Reading a nanobody interface with an XkdX family protein

How can a binder grip a surface that mixes acidic side chains, aromatic rings and exposed backbone? It must cover the nonpolar parts while giving polar groups partners to replace the water they lose. This is the problem posed by a largely helical site on an XkdX family protein from Bacillales.

Target sequence: MILGFRTSTYARDIYLYGNRTFAQVPVEYTEPIKEYAANTFSDAQLLSALTNGWVTQQEYDDTLAYKAV

Starting nanobody: DVQLVESGGGLVQPGGSLRLSCAASGFTSSLHYMGWFRQAPGKEREFIGAIGTFTGLTYYAVSEKGRFTISRDNSKNTLYLQMNSLRPEDTAVYYCAALDTPRGRRNPNYYNYWGQGTLVTVSS

Here is the predicted structure of the unmutated complex.
Amino acid sequence: MILGFRTSTYARDIYLYGNRTFAQVPVEYTEPIKEYAANTFSDAQLLSALTNGWVTQQEYDDTLAYKAV
Amino acid sequence: DVQLVESGGGLVQPGGSLRLSCAASGFTSSLHYMGWFRQAPGKEREFIGAIGTFTGLTYYAVSEKGRFTISRDNSKNTLYLQMNSLRPEDTAVYYCAALDTPRGRRNPNYYNYWGQGTLVTVSS
Repeated sequence: MILGFRTSTYARDIYLYGNRTFAQVPVEYTEPIKEYAANTFSDAQLLSALTNGWVTQQEYDDTLAYKAV
Repeated sequence: DVQLVESGGGLVQPGGSLRLSCAASGFTSSLHYMGWFRQAPGKEREFIGAIGTFTGLTYYAVSEKGRFTISRDNSKNTLYLQMNSLRPEDTAVYYCAALDTPRGRRNPNYYNYWGQGTLVTVSS
């Protein structure tokens, strides 16, 4: 079961705080985290996570796919 | 493979309300979005809205002014479209659709699975 508060907490940890990676979350949260982040955080915040090395290039690109409506 | 079956269409007076249902079955665990589209005679298929199957986030066409609401039941196998304040220009065939990738949630060409449609007629 995917819990919304866990999704948002993981997304903030990964993209805003840099204190958790995608390897450190249950695999079923991977897509929900990306969708949440793409629709909640600014483009600058997402890019900063990549620049800081908190997410890989592939993880960043996959997140931006959710913005391609 | 995913099967989608819409129901709940019919004749309704202007100002009325109607709730459409979409029963989903088959291999639904890989779906990223479920959405509603409509097609009026002589027009292209128009995006109404979608729900993210993992997040429950809802996304609506800019042209909708809060008249339509998308929801799923707790089983996650039935999608609903609640339509209020219906107008004659809402007359169309309404389609449920499903998308198994993160891209293109507003674009009907990206949706891989479609129901057969349910007719909604709004007329006095």

Every structure and binding effect here is computed, not measured. Residues are numbered sequentially along each chain, not by an antibody convention. Each mutant is built on the parent sequence, the best binder so far, and residues belong to the binder unless assigned to the target.

Problem. Leu57 in CDR2 only grazes target Glu35 and Asn39. Predict the consequence of p.Leu57Phe for target engagement.

Solution. Engagement is predicted to strengthen. Phe57 rests against target Glu35, Tyr36 and Asn39, suggesting that the larger, flat ring covers helix surface that leucine hardly reaches. This mutant becomes the parent sequence.

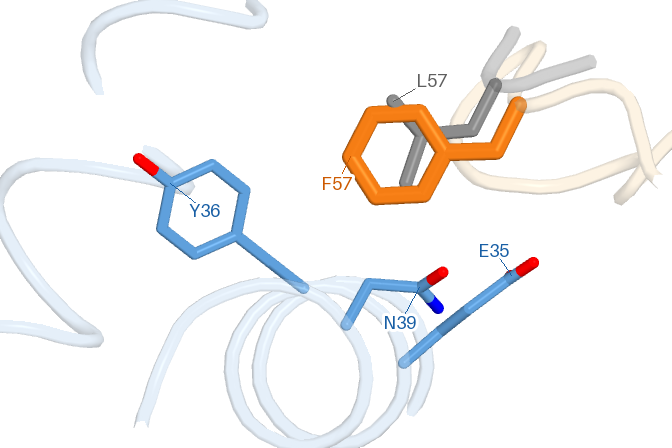
The p.Leu57Phe site, with the old side chain gray, the new one orange, and target Glu35, Tyr36 and Asn39 blue. In every panel, a dashed line is a polar contact in that particular model; some don't hold up in repeat predictions, and the text doesn't count them.

Problem. Phe57 covers that helix, while Pro102 in CDR3 lies against target Ala65 and Tyr66. What happens to binding with p.Phe57Asn and p.Pro102Gly?

Solution. Predicted binding deteriorates sharply, and the parent sequence stays. No reliable bound arrangement emerges. Both mutations remove nonpolar surface, and glycine may loosen the loop, but their effects cannot be separated.

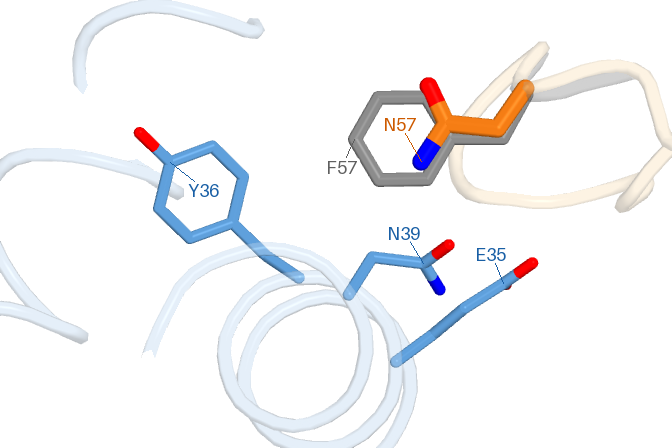
The p.Phe57Asn mutation overlaid on the parent pose, beside target Glu35, Tyr36 and Asn39.

Problem. In CDR2, Gly52 brushes target Glu35, and Tyr59 hydrogen-bonds to target Glu35 and Asn39. Is binding up, down or flat after p.Gly52Asp and p.Tyr59Asp?

Solution. Far down, by prediction, so neither is kept. The binder cannot be placed with confidence. Added carboxylates may repel target Glu35, and aspartate is unlikely to reproduce tyrosine's hydrogen bonds.

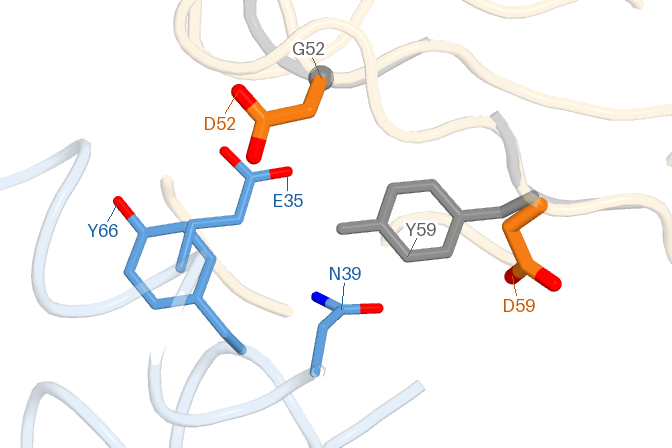
Mutations p.Tyr59Asp and p.Gly52Asp overlaid on the parent pose, with target Glu35, Asn39 and Tyr66.

Problem. His32 in CDR1 hydrogen-bonds to target Glu31 and Tyr66 and leans on the latter, while Arg106 in CDR3 contacts target Val69. Should p.His32Lys with p.Arg106Leu worry us or reassure us?

Solution. Worry us: binding is predicted to worsen greatly, and both are dropped. There is no dependable pose to inspect. Lysine may be a poor substitute for a ring beside target Tyr66, though Leu106 could also be responsible.

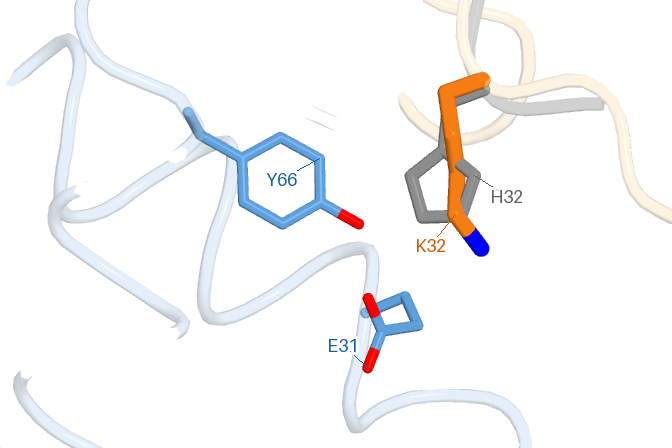
The p.His32Lys site with target Glu31 and Tyr66.

Problem. His32 and Pro102 both meet target Tyr66, and also reach target Glu31 and Ala65 respectively. Characterise the binding outcome of p.His32Lys with p.Pro102Gly.

Solution. Modelled binding is severely impaired, leaving the parent sequence unchanged. No convincing complex forms in the model. Packing around target Tyr66 may suffer, but neither mutation is tested alone.

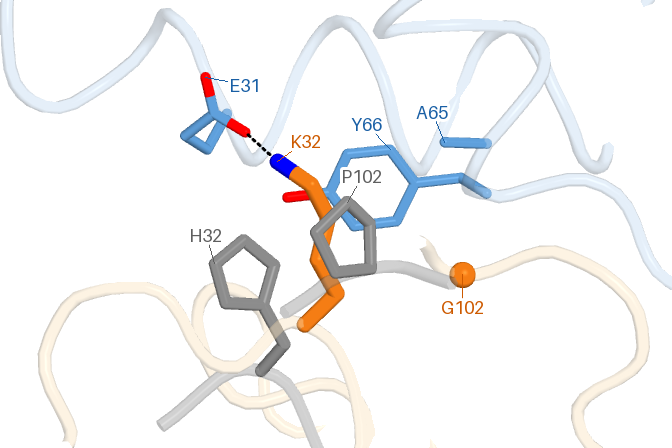
Mutations p.His32Lys and p.Pro102Gly with target Glu31, Ala65 and Tyr66.

Problem. Tyr33 in CDR1 makes only glancing contact with target Glu35 and Tyr66. Predict the consequence of p.Tyr33Phe for engagement.

Solution. Much weaker engagement is expected, so the parent sequence stands. Phe33 settles against target Tyr66, Arg103 gains a salt bridge to target Asp62, and Arg105 gains a hydrogen bond to the backbone of target Ala65. However, His32 trades its hydrogen bond to target Glu31 for packing and stops packing against target Tyr66, while Phe57 loses target Tyr36. In this background, removing the hydroxyl seems to rearrange the interface at a net cost.

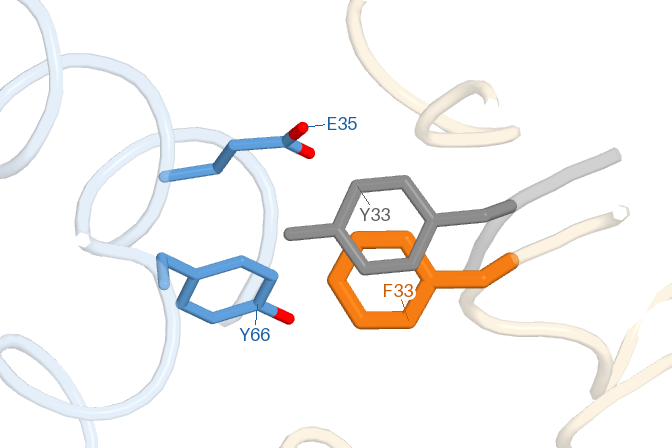
The p.Tyr33Phe site with target Glu35 and Tyr66.

Problem. His32 hydrogen-bonds to target Glu31 and Tyr66, and Arg103 in CDR3 lies along target Ala65 and Ala68. What happens when the binder carries p.His32Tyr and p.Arg103Ala?

Solution. Predicted binding improves, and both mutations enter the parent sequence. Tyr32 presses against target Glu31 and Tyr66 without histidine's hydrogen bonds, while Ala103 scarcely reaches arginine's former partners. Broader aromatic packing may help, as may shedding a long, flexible side chain, but neither can claim the credit alone.

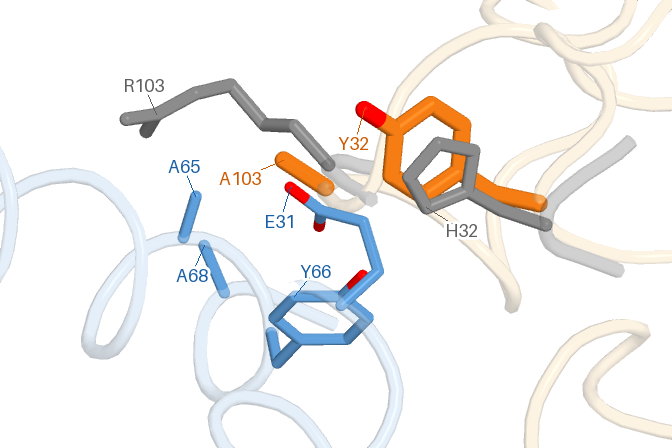
Mutations p.His32Tyr and p.Arg103Ala with target Glu31, Ala65, Tyr66 and Ala68.

Problem. Gly52 skims target Glu35, and Arg106 now holds target Val69 through packing and a backbone-to-backbone hydrogen bond. Up, down or flat: where does binding go after p.Gly52Asn and p.Arg106Lys?

Solution. Steeply down in the prediction, and neither is retained. The pose is unresolved. Lysine preserves the charge, so crowding at position 52 is a plausible but unproven cause.

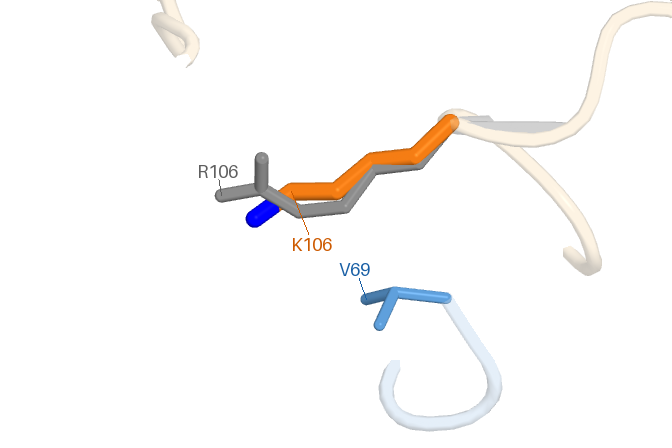
The p.Arg106Lys mutation overlaid on the parent pose, beside target Val69.

Problem. Phe57 covers target Glu35, Tyr36 and Asn39, while Gly104 in CDR3 hydrogen-bonds backbone to backbone with target Ala68. Are p.Phe57Arg and p.Gly104Ala grounds for concern or for optimism?

Solution. Concern: computed binding is far worse, so the parent sequence stays. With no trustworthy pose, we can only infer that arginine replaces the ring poorly, or that alanine disfavors a backbone shape open to glycine.

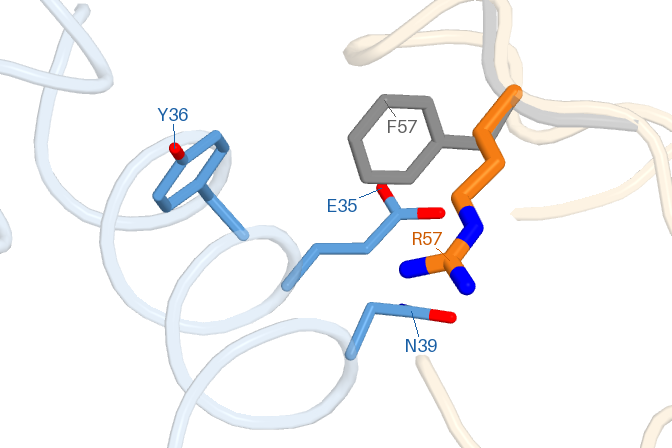
The p.Phe57Arg mutation overlaid on the parent pose, with target Glu35, Tyr36 and Asn39.

Problem. Gly104 and Arg106 pair their backbones with target Ala68 and Val69 respectively. Characterise the outcome of p.Gly104Phe with p.Arg106Ile.

Solution. Predicted binding is heavily impaired, and both are discarded. The model finds no secure placement. A bulky ring and a side chain branched near the backbone might each disturb pairing with the target's tail.

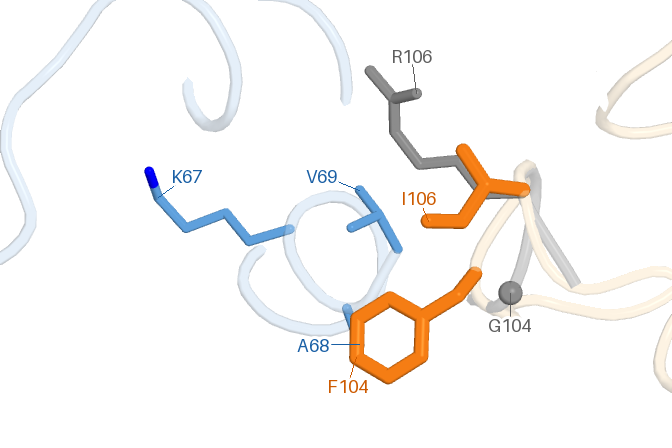
Mutations p.Gly104Phe and p.Arg106Ile overlaid on the parent pose, with target Lys67, Ala68 and Val69.

Problem. Thr55 in CDR2 nestles against target Pro32 and Glu35, hydrogen-bonding to the latter, and Arg106 holds target Val69. Predict how p.Thr55Lys with p.Arg106Leu affects engagement.

Solution. Engagement is expected to be far weaker, so neither carries forward. The bound geometry is uncertain. Although lysine complements glutamate's charge, it may lose threonine's compact fit, and Leu106 again clouds the attribution.

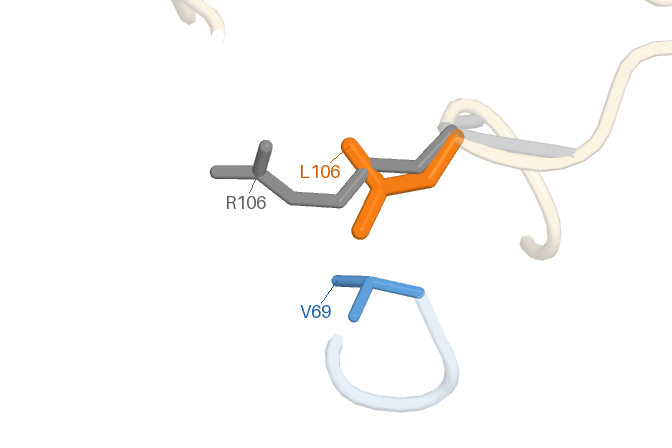
The p.Arg106Leu mutation overlaid on the parent pose, beside target Val69.

Problem. Phe57 lies across target Glu35, Tyr36 and Asn39, and Pro102 meets target Ala65 and Tyr66. What happens to binding with p.Phe57Leu and p.Pro102Ser?

Solution. Modelled binding deteriorates greatly, and the parent sequence stands. Leu57 only brushes target Glu35, and Ser102 keeps target Tyr66 but loses Ala65, although Arg105 gains a hydrogen bond to target Asn39. Leucine already ranks below phenylalanine at position 57, so lost packing there probably contributes.

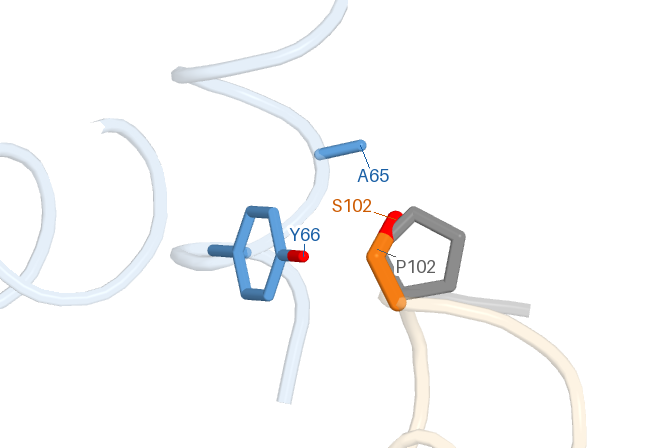
The p.Pro102Ser site with target Ala65 and Tyr66.

Problem. Tyr32 contacts target Glu31 and Tyr66, and Thr55 contacts target Pro32 and Glu35. Is binding up, down or flat after p.Tyr32Ser and p.Thr55Arg?

Solution. Down by a large predicted margin, so both are set aside. No clear pose results. Serine may be too small to replace the ring, and arginine too long for threonine's place.

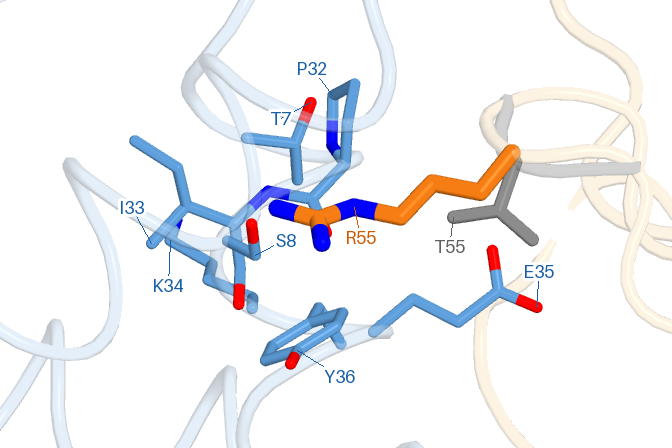
The p.Thr55Arg mutation overlaid on the parent pose, with target residues including Pro32, Glu35 and Tyr36.

Problem. Pro102 sits against target Ala65 and Tyr66, while Ala103 lightly touches target Ala65 and Ala68. Should we fear or welcome p.Pro102Asp with p.Ala103Met?

Solution. Binding is predicted to worsen severely, so neither is adopted. Contacts cannot be assigned reliably. Aspartate would bring charge to a nonpolar contact near target Asp62, though methionine's share is unknown.

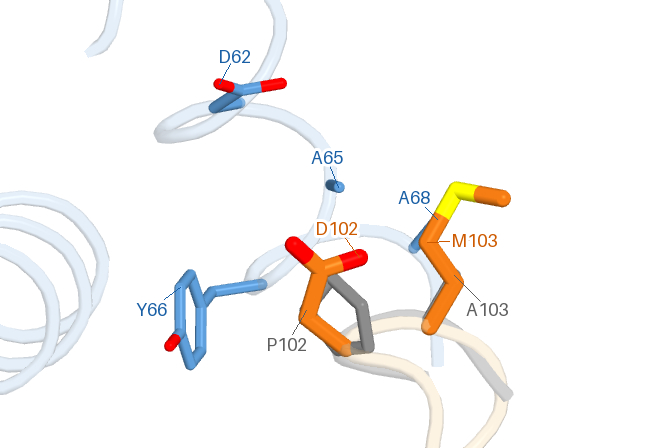
Mutations p.Pro102Asp and p.Ala103Met overlaid on the parent pose, with target Asp62, Ala65, Tyr66 and Ala68.

Problem. Tyr33 grazes target Glu35 and Tyr66, and Arg106 packs and pairs backbones with target Val69. Characterise the outcome of p.Tyr33Phe with p.Arg106Gln.

Solution. Predicted binding is improved, and this mutant becomes the parent sequence. Phe33 rests on target Tyr66, Gln106 preserves arginine's contacts, and Ala103 now sits against target Ala65. Since p.Tyr33Phe alone fares badly in an earlier parent, its effect may depend on Tyr32, Ala103 or Gln106, or glutamine may outweigh its cost. The contacts do not settle this.

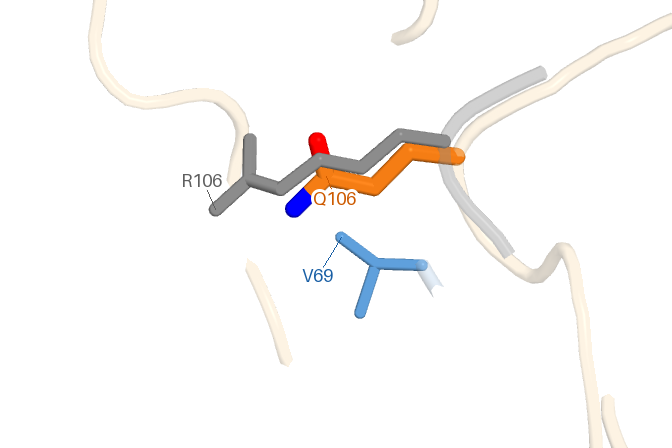
The p.Arg106Gln site with target Val69.

Problem. Pro102 still lies against target Ala65 and Tyr66. Predict the consequence of p.Pro102Tyr for engagement.

Solution. Computed engagement is much weaker, and proline stays. No credible pose emerges. Glycine, serine and aspartate here also appear in poorly ranked mutants, suggesting that proline's compact shape and backbone constraint both matter.

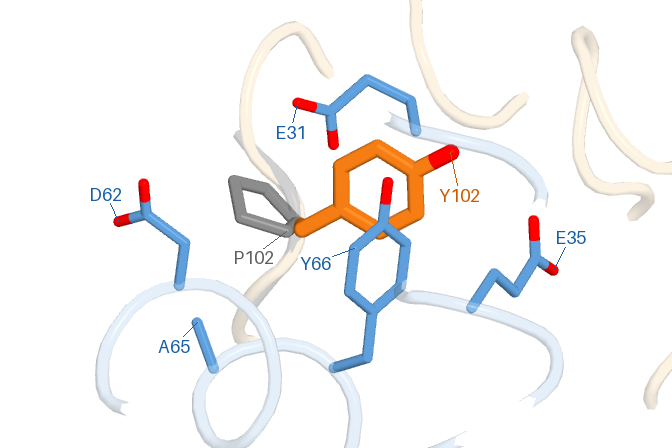
The p.Pro102Tyr mutation overlaid on the parent pose, with target Glu31, Glu35, Asp62, Ala65 and Tyr66.

The best design overall carries p.His32Tyr, p.Tyr33Phe, p.Leu57Phe, p.Arg103Ala and p.Arg106Gln. Its predicted binding ranks far above that of the starting nanobody, with moderate confidence in the modelled interface.

Final sequence: DVQLVESGGGLVQPGGSLRLSCAASGFTSSLYFMGWFRQAPGKEREFIGAIGTFTGFTYYAVSEKGRFTISRDNSKNTLYLQMNSLRPEDTAVYYCAALDTPAGRQNPNYYNYWGQGTLVTVSS

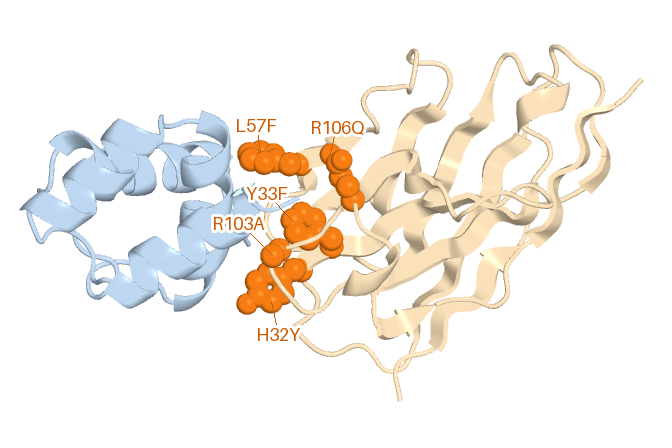
The whole final complex, with the target pale blue, the binder pale orange, and side chains differing from the start as orange spheres.

Against this target's helices, the predictions favor aromatic side chains. Phe57 on target Glu35 and Tyr36 has the most direct support. Tyr32 and Phe33 meet target Tyr66, though each is favored only alongside other mutations. Phe54, never varied, covers target Glu31 and Pro32, while the neutral, hydroxyl-bearing Thr55 and Tyr59 hydrogen-bond to target Glu35, with Tyr59 also reaching target Asn39.

In CDR3, the predictions favor compact Pro102 against target Ala65 and Tyr66, and accommodate small Ala103. Gly104, Arg105 and polar Gln106 hydrogen-bond to the target's backbone near its end. They argue against replacing Pro102 and, with less certainty because the mutations come in pairs, against enlarging Gly52 or Gly104, removing the ring at position 32, placing charges at 55, 57 or 59, or putting leucine or isoleucine at 106.